Engineer: A lone tryptophan sits among the loop residues of the binding site on this target, an acetyltransferase from Bacillota.

The target sequence is: MKIRNACKEDAQQLIAIYASYVEKTAITFEYQVPSLEEFEERIEKTKQKFPYLVAEEEGILQGYAYASVYYNHAAYDWTVELSIYIKEEARGKHIGSQLYASLERNLQEAGFVNLLVCIALPNNASLTFHKKHGYEQVAHFKKVGYKFDKWYDIVWMQKRLLD

The starting design, an 87-residue minibinder, is: ETILELILKNLYKVTDQQLRWLINRAIRYLKEMADEFLYVRGNEKAAEILREQVAILERLAKKDEYSEEDKKELKKAAKKAIETVKQ

The two are predicted to dock like this:
Amino acid sequence: MKIRNACKEDAQQLIAIYASYVEKTAITFEYQVPSLEEFEERIEKTKQKFPYLVAEEEGILQGYAYASVYYNHAAYDWTVELSIYIKEEARGKHIGSQLYASLERNLQEAGFVNLLVCIALPNNASLTFHKKHGYEQVAHFKKVGYKFDKWYDIVWMQKRLLD
Amino acid sequence: ETILELILKNLYKVTDQQLRWLINRAIRYLKEMADEFLYVRGNEKAAEILREQVAILERLAKKDEYSEEDKKELKKAAKKAIETVKQ
């Protein structure tokens, strides 16, 4: 298995991974799966400012992770939000840990300081994963996300790369 | 430590992709500093100098790879911006 930078040609496989999350879960609050062209554009725009990584095994993408803007103000330019999506049949194979290790290394080398994750509840797998990797819960917002005719809580978890 | 100082420190230590990320953060920082000099401090000369460096950085940010000449140009722009921001 190989961790590498995404390219726009990865979009078709990444959409297939992401679509199951969009259509079946509140793990993302996006309502509709983006078009191929829109997904390609997201990859290219993100890569201008942040790492966007894929886990590949013999041409087959197993998951991906990327950083994005936390808040559009220069005072927050040392802070990023992280996102990770693992193909269902690839879960439990340490792919998420390898993606995050590479992602965090790239971010630290580029001088980023604060790593944030937003997790919709319930999601004990994600909470356990991030806690194991050094993230701590720092906020809990009640009933702020709406999807599937339901309200969802979110939590924010944080890891600092400097003391 | 400013983003400009981070660029100078890491210019030859990071990948071209990482350098592009640093350049894009510097563009944002310098645009805000130029607006501060112009609209808050009334220093049109400093604002103009910073905007000249932004134009250089925006051109460099469109590249995927950086030659030695590109890195020299980036270094010169970052140093000029640091001098200007400090006044």

How do they meet?

Analyst: The structures and binding effects are all model predictions, so experiments might show something different. The binder presents its second helix. Its Trp21 lies against the target's Lys49, Phe50, Pro51, Asn106 and Ala110, with the binder's Gln17, Gln18, Asn24 and Arg25 making hydrogen bonds on either side. Farther along, its Arg28 and Glu32 reach the target around Ala74.

Engineer: Is W21Q an upgrade over the starting design for binding?

Analyst: No, it's a predicted downgrade. Besides covering that patch, the binder's Trp21 hydrogen-bonds to the backbone of the target's Lys47. With glutamine, the binder has no reliable placement. Glutamine can donate a hydrogen bond too, so the missing piece is probably the broad ring surface.

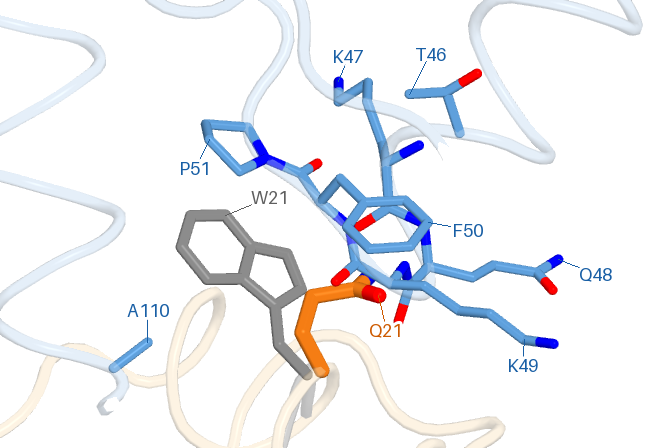
W21Q laid onto the earlier pose, with the old side chain in gray, the new one in orange and target residues, including Lys47, Phe50 and Pro51, in blue. Here and below, any dashes link polar atoms that lie close in one sampled model; the text follows the consensus of the predictions, so the two can differ.

Engineer: Is the W21F mutant a stronger or weaker binder than the running best, still the starting design?

Analyst: Weaker, by prediction, and its position on the target is uncertain. Phenylalanine is aromatic, but smaller than tryptophan and without the ring NH to offer the target's Lys47 backbone. Both replacements together suggest that this spot suits the whole indole.

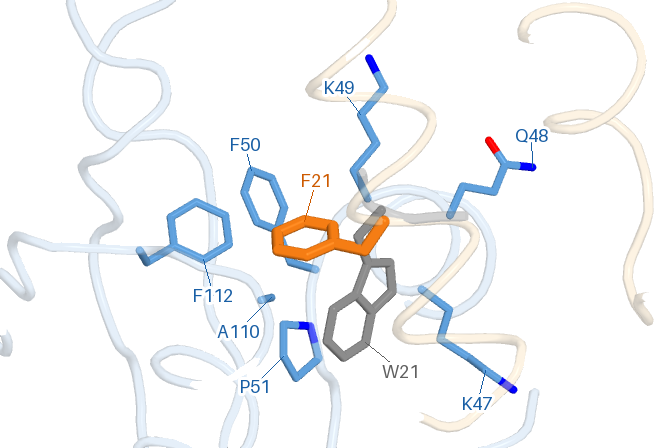
W21F beside the target's Lys47, Lys49, Phe50, Pro51 and Ala110.

Engineer: Gain, loss or no change from I3L with Q17R?

Analyst: A predicted loss. The binder's Ile3, in the first helix, only grazes the target's Trp78, while its Gln17 hydrogen-bonds to the target's Asn5. The mutant gives no dependable complex. A longer, charged arginine might disrupt that bond, but neither edit appears alone, so the blame can't be assigned.

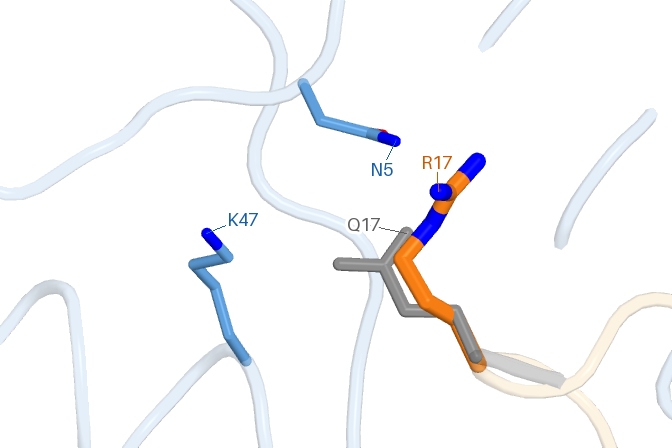
Q17R laid onto the earlier pose, near the target's Asn5 and Lys47.

Engineer: Tell me whether R28L leaves the binder binding better or worse than the running best.

Analyst: Worse, as modelled. The binder's Arg28 forms a salt bridge with the target's Asp77, hydrogen-bonds to Asn72 and the His73 backbone, and rests against Ala74. Leucine has neither the charge nor the side-chain donors for this polar patch, which may be why no clear binding arrangement emerges.

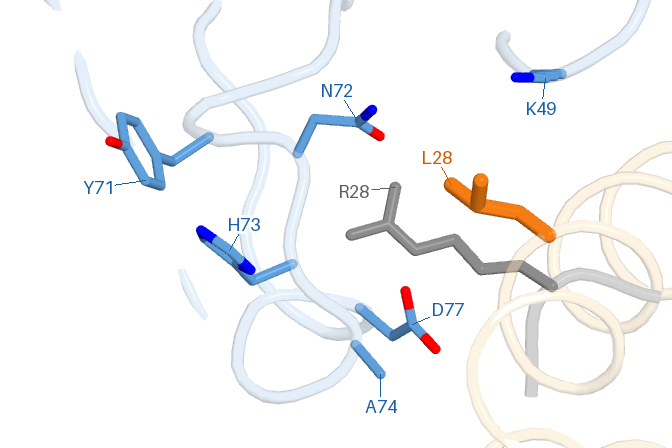
R28L with the target's Asn72, His73, Ala74 and Asp77.

Engineer: What would you expect N24H to do to the strength of binding, if anything?

Analyst: Probably strengthen it a great deal. The binder's Asn24 hydrogen-bonds to the target's Gln48 backbone and leans on Lys49. Histidine gives up that bond but stays against Lys49, and the binder's Gln18 gains contact with the target's Ala110. A flat ring may suit the lysine's hydrocarbon stretch, though the contacts hardly explain so large an effect. N24H is carried forward.

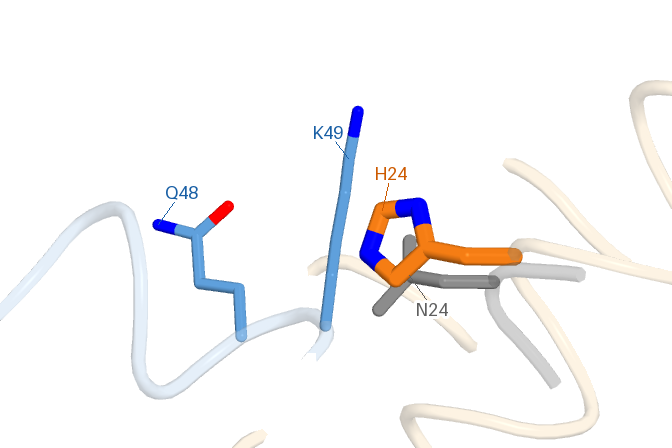
N24H next to the target's Gln48 and Lys49.

Engineer: Is Q18N an upgrade over this new running best?

Analyst: No, it's predicted to be a steep downgrade. The binder's Gln18 hydrogen-bonds to the target's Glu109 and the Asn106 backbone, and touches Ala110, all in a helix. Asparagine has the same amide on an arm one carbon shorter, and the mutant can't be placed with confidence. That suggests reach matters here.

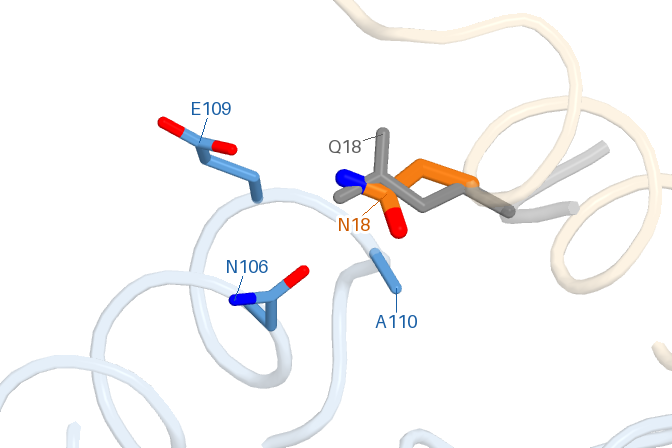
Q18N facing the target's Asn106, Glu109 and Ala110.

Engineer: Is the E32A mutant a stronger or weaker binder than the running best?

Analyst: Weaker, in the prediction. The binder's Glu32 lies against the target's Ala74 and hydrogen-bonds to its backbone. Alanine keeps no lasting contact, presumably being too short and unable to accept that bond. The binder's Arg28 also rearranges, trading packing against the target's Asn72 for Asp77 and gaining a bond to the His73 backbone.

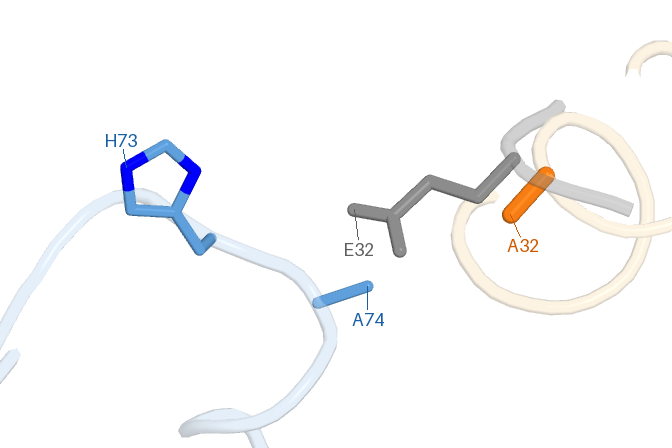
E32A near the target's His73 and Ala74.

Engineer: Gain, loss or no change from Y29S?

Analyst: A large computed loss. The binder's Tyr29, in the second helix, only brushes the target's Ala74, and serine loses that touch. Meanwhile the binder's Ile3 and Arg28 gain packing against the target's Trp78 and Asp77, respectively. These contacts don't explain the drop; perhaps the ring supports the binder's own structure.

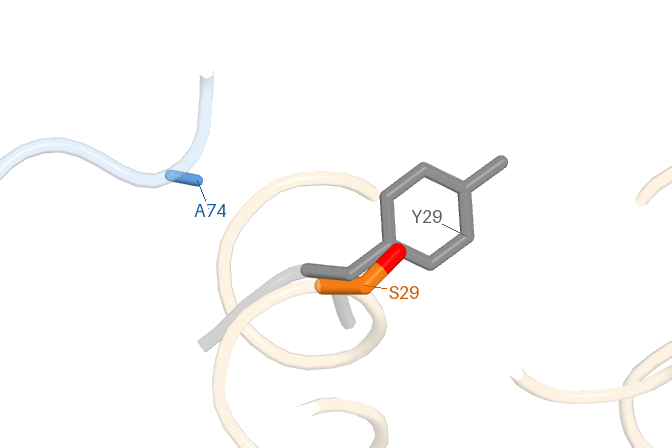
Y29S with the target's Ala74.

Engineer: Tell me whether R25M with T84V leaves binding better or worse.

Analyst: Far worse, by prediction, with no trustworthy pose. The binder's Arg25 hydrogen-bonds to the target's backbone at Asp77 and Ala110 and lies against Asp77 and Phe112. Methionine could pack there but can't donate those bonds. The binder's Thr84, in the fourth helix, has no consistent target contact, so R25M is the likelier cause, though the pair doesn't isolate it.

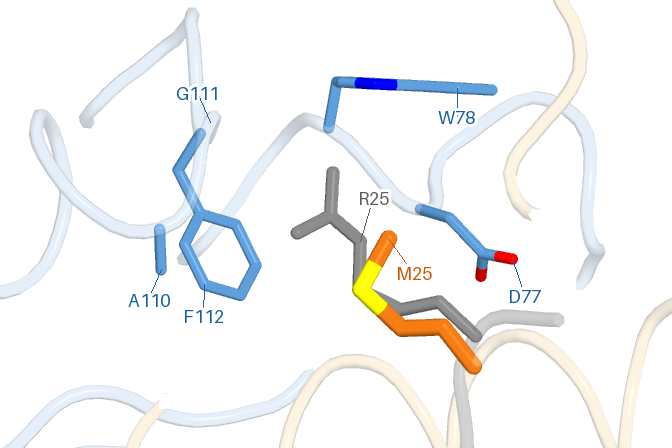
R25M among the target's Asp77, Trp78, Ala110, Gly111 and Phe112.

Engineer: What would you expect R25N alone to do to binding?

Analyst: Probably weaken it severely. Again the binder finds no settled position. Asparagine can donate hydrogen bonds, but it is neutral and much shorter, so it seems unable to span the target's Asp77 and Ala110 backbones while covering Phe112 as arginine does.

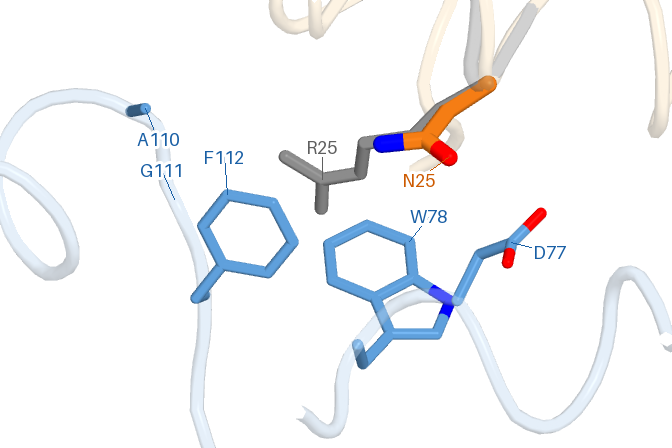
R25N laid onto the earlier pose, with the target's Asp77, Ala110 and Phe112.

Engineer: Is E32I an upgrade over the running best?

Analyst: No, it's a major downgrade as modelled. Isoleucine loses the bond to the target's Ala74 backbone and scarcely meets that residue. The binder's Arg25 loses its bond to the target's Asp77 backbone, and its Arg28 stops packing against Asn72 and His73, although its Gln18 gains a bond to Asn106. A branched, nonpolar side chain here appears to unsettle its neighbours too.

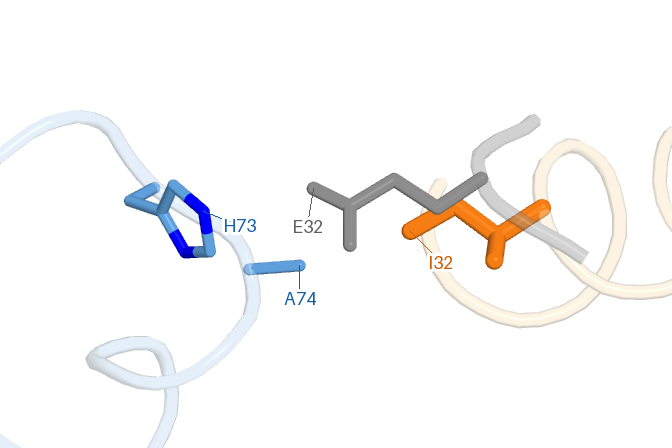
E32I beside the target's His73 and Ala74.

Engineer: Is the E1M mutant a stronger or weaker binder than the running best?

Analyst: Stronger, by prediction. At the binder's N-terminus, glutamate and methionine alike only skim the target's Trp78. Elsewhere, the binder's His24 gains packing against the target's Gln48. An uncharged, greasy residue may be a better neighbour for tryptophan, but the local contacts don't establish a reason. E1M joins N24H in the running best.

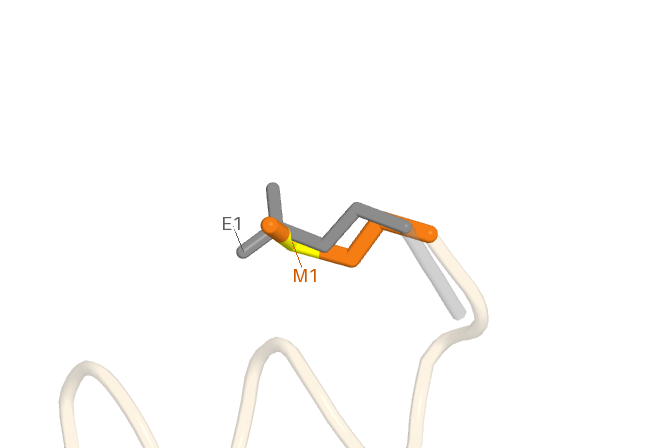
E1M, with no target residue close enough to be drawn.

Engineer: Gain, loss or no change from E32T?

Analyst: A predicted loss. The binder's Glu32 now rests against the target's His73 and Ala74, still bonding to the Ala74 backbone. Threonine makes only faint contact with Ala74, and the binder's Leu6 and Tyr29 lose their packing against the target's Trp78 and Ala74, respectively. Polarity on a short side chain apparently isn't enough.

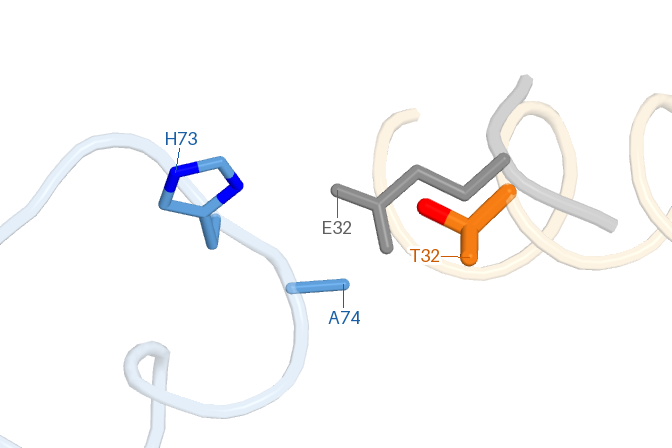
E32T with the target's His73 and Ala74.

Engineer: Tell me whether E32D, which keeps the charge, leaves binding better or worse.

Analyst: Worse, as computed. Aspartate hardly reaches the target's Ala74 and loses the backbone bond, and the binder's Leu6 and Tyr29 lose the same packing as with threonine. Taken with alanine, isoleucine and threonine, this suggests the position needs a hydrogen-bond acceptor at glutamate's length.

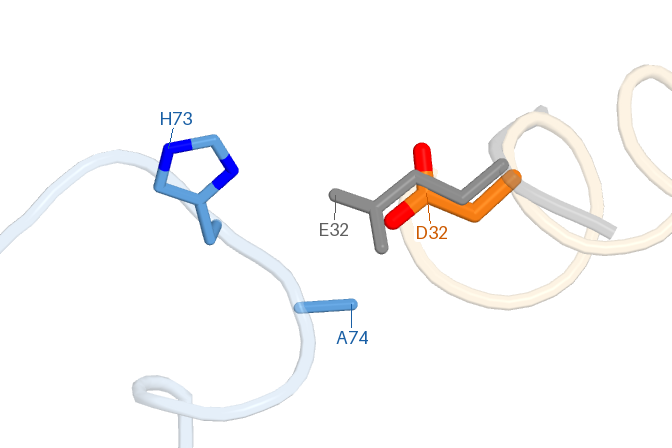
E32D next to the target's His73 and Ala74.

Engineer: What would you expect R20S to do to the strength of binding?

Analyst: Probably weaken it. The binder's Arg20, in the second helix, lies along the target's Gln48. Serine hydrogen-bonds to the Gln48 backbone instead, and the binder's His24 gains a bond there too, while its Gln18 loses one to the target's Asn106 backbone. The new bonds seem not to repay that loss and the long side chain's packing.

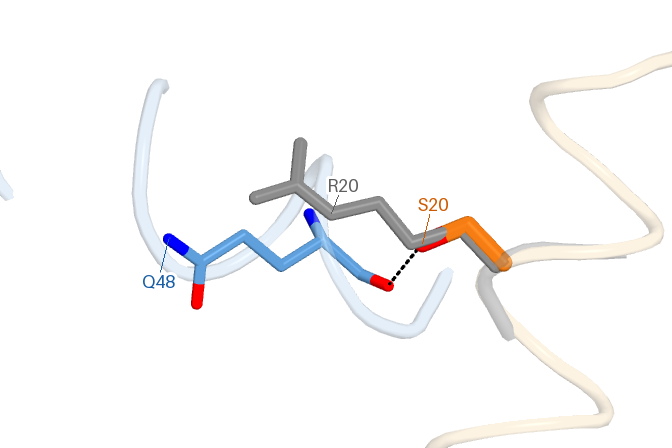
R20S beside the target's Gln48.

Engineer: Is N10K with L22M an upgrade over the running best?

Analyst: Yes, it's a predicted upgrade. The binder's Asn10, in the first helix, has no regular partner on the target, whereas lysine reaches the backbone of the target's Glu109 and hydrogen-bonds to it. In the second helix, Met22 just grazes the target's Ala110, as Leu22 does. The new bond is a plausible reason, but the edits come together, so neither gets sole credit. Both are carried forward.

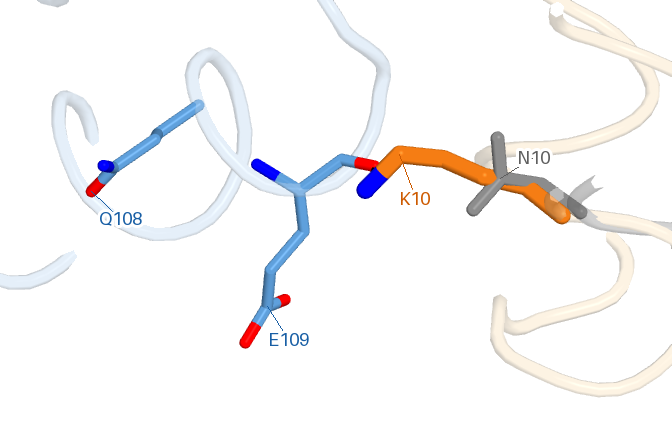
N10K near the target's Gln108 and Glu109.

Engineer: Is the R25E mutant a stronger or weaker binder than the running best?

Analyst: Much weaker, by prediction, and the complex is poorly defined. The binder's Arg25 now bonds to the target's backbone at Asp77, Ala110 and Gly111. Glutamate can't donate to those carbonyls and would bring negative charge near Asp77. Since neutral replacements also fare badly, repulsion is probably only part of it. The running best stands.

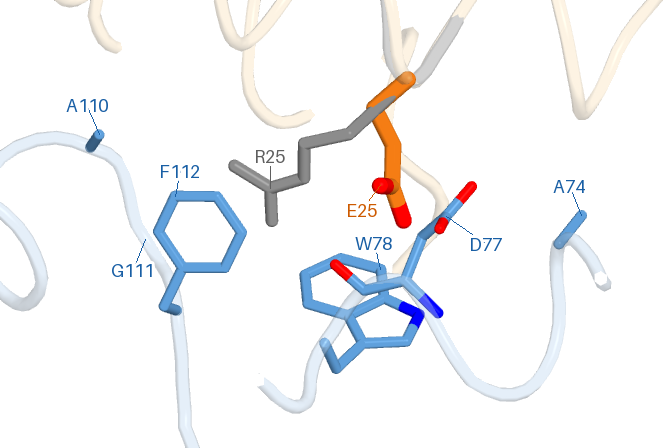
R25E laid onto the earlier pose, with the target's Asp77, Ala110, Gly111 and Phe112.

Engineer: Which design ranks best overall?

Analyst: The one carrying E1M, N10K, L22M and N24H. It is predicted to bind far better than the start, with a confidently modelled interface.

Its sequence is: MTILELILKKLYKVTDQQLRWMIHRAIRYLKEMADEFLYVRGNEKAAEILREQVAILERLAKKDEYSEEDKKELKKAAKKAIETVKQ

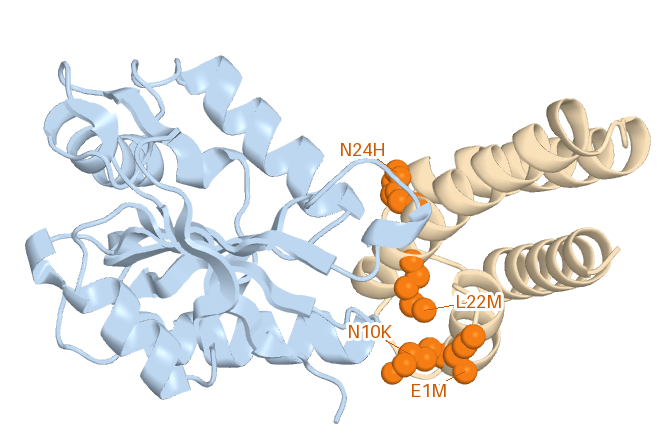
The whole final complex, with the target in pale blue, the binder in pale orange and the side chains that differ from the start as orange spheres.

Engineer: What does this target want from a binder?

Analyst: The predictions favor a helix whose long side chains reach the target's exposed backbone. On the binder, that means tryptophan at 21 for the patch around the target's Phe50 and Pro51, arginine at 25 for the carbonyls near Phe112, and arginine at 28 for Asn72 and Asp77. The binder's Gln18 and Glu32 hold the two ends, and each appears to need its full length.

Around that core, they favor histidine at binder position 24 against the target's Lys49, keeping the binder's Arg20 and Tyr29, and methionine at 1. Lysine at 10, reaching the target's Glu109 backbone, is favored together with methionine at 22.

They argue against shrinking the binder's aromatic residues, shortening its long polar side chains even when the functional group stays, replacing the core's charged residues with nonpolar ones, and putting an acid at position 25.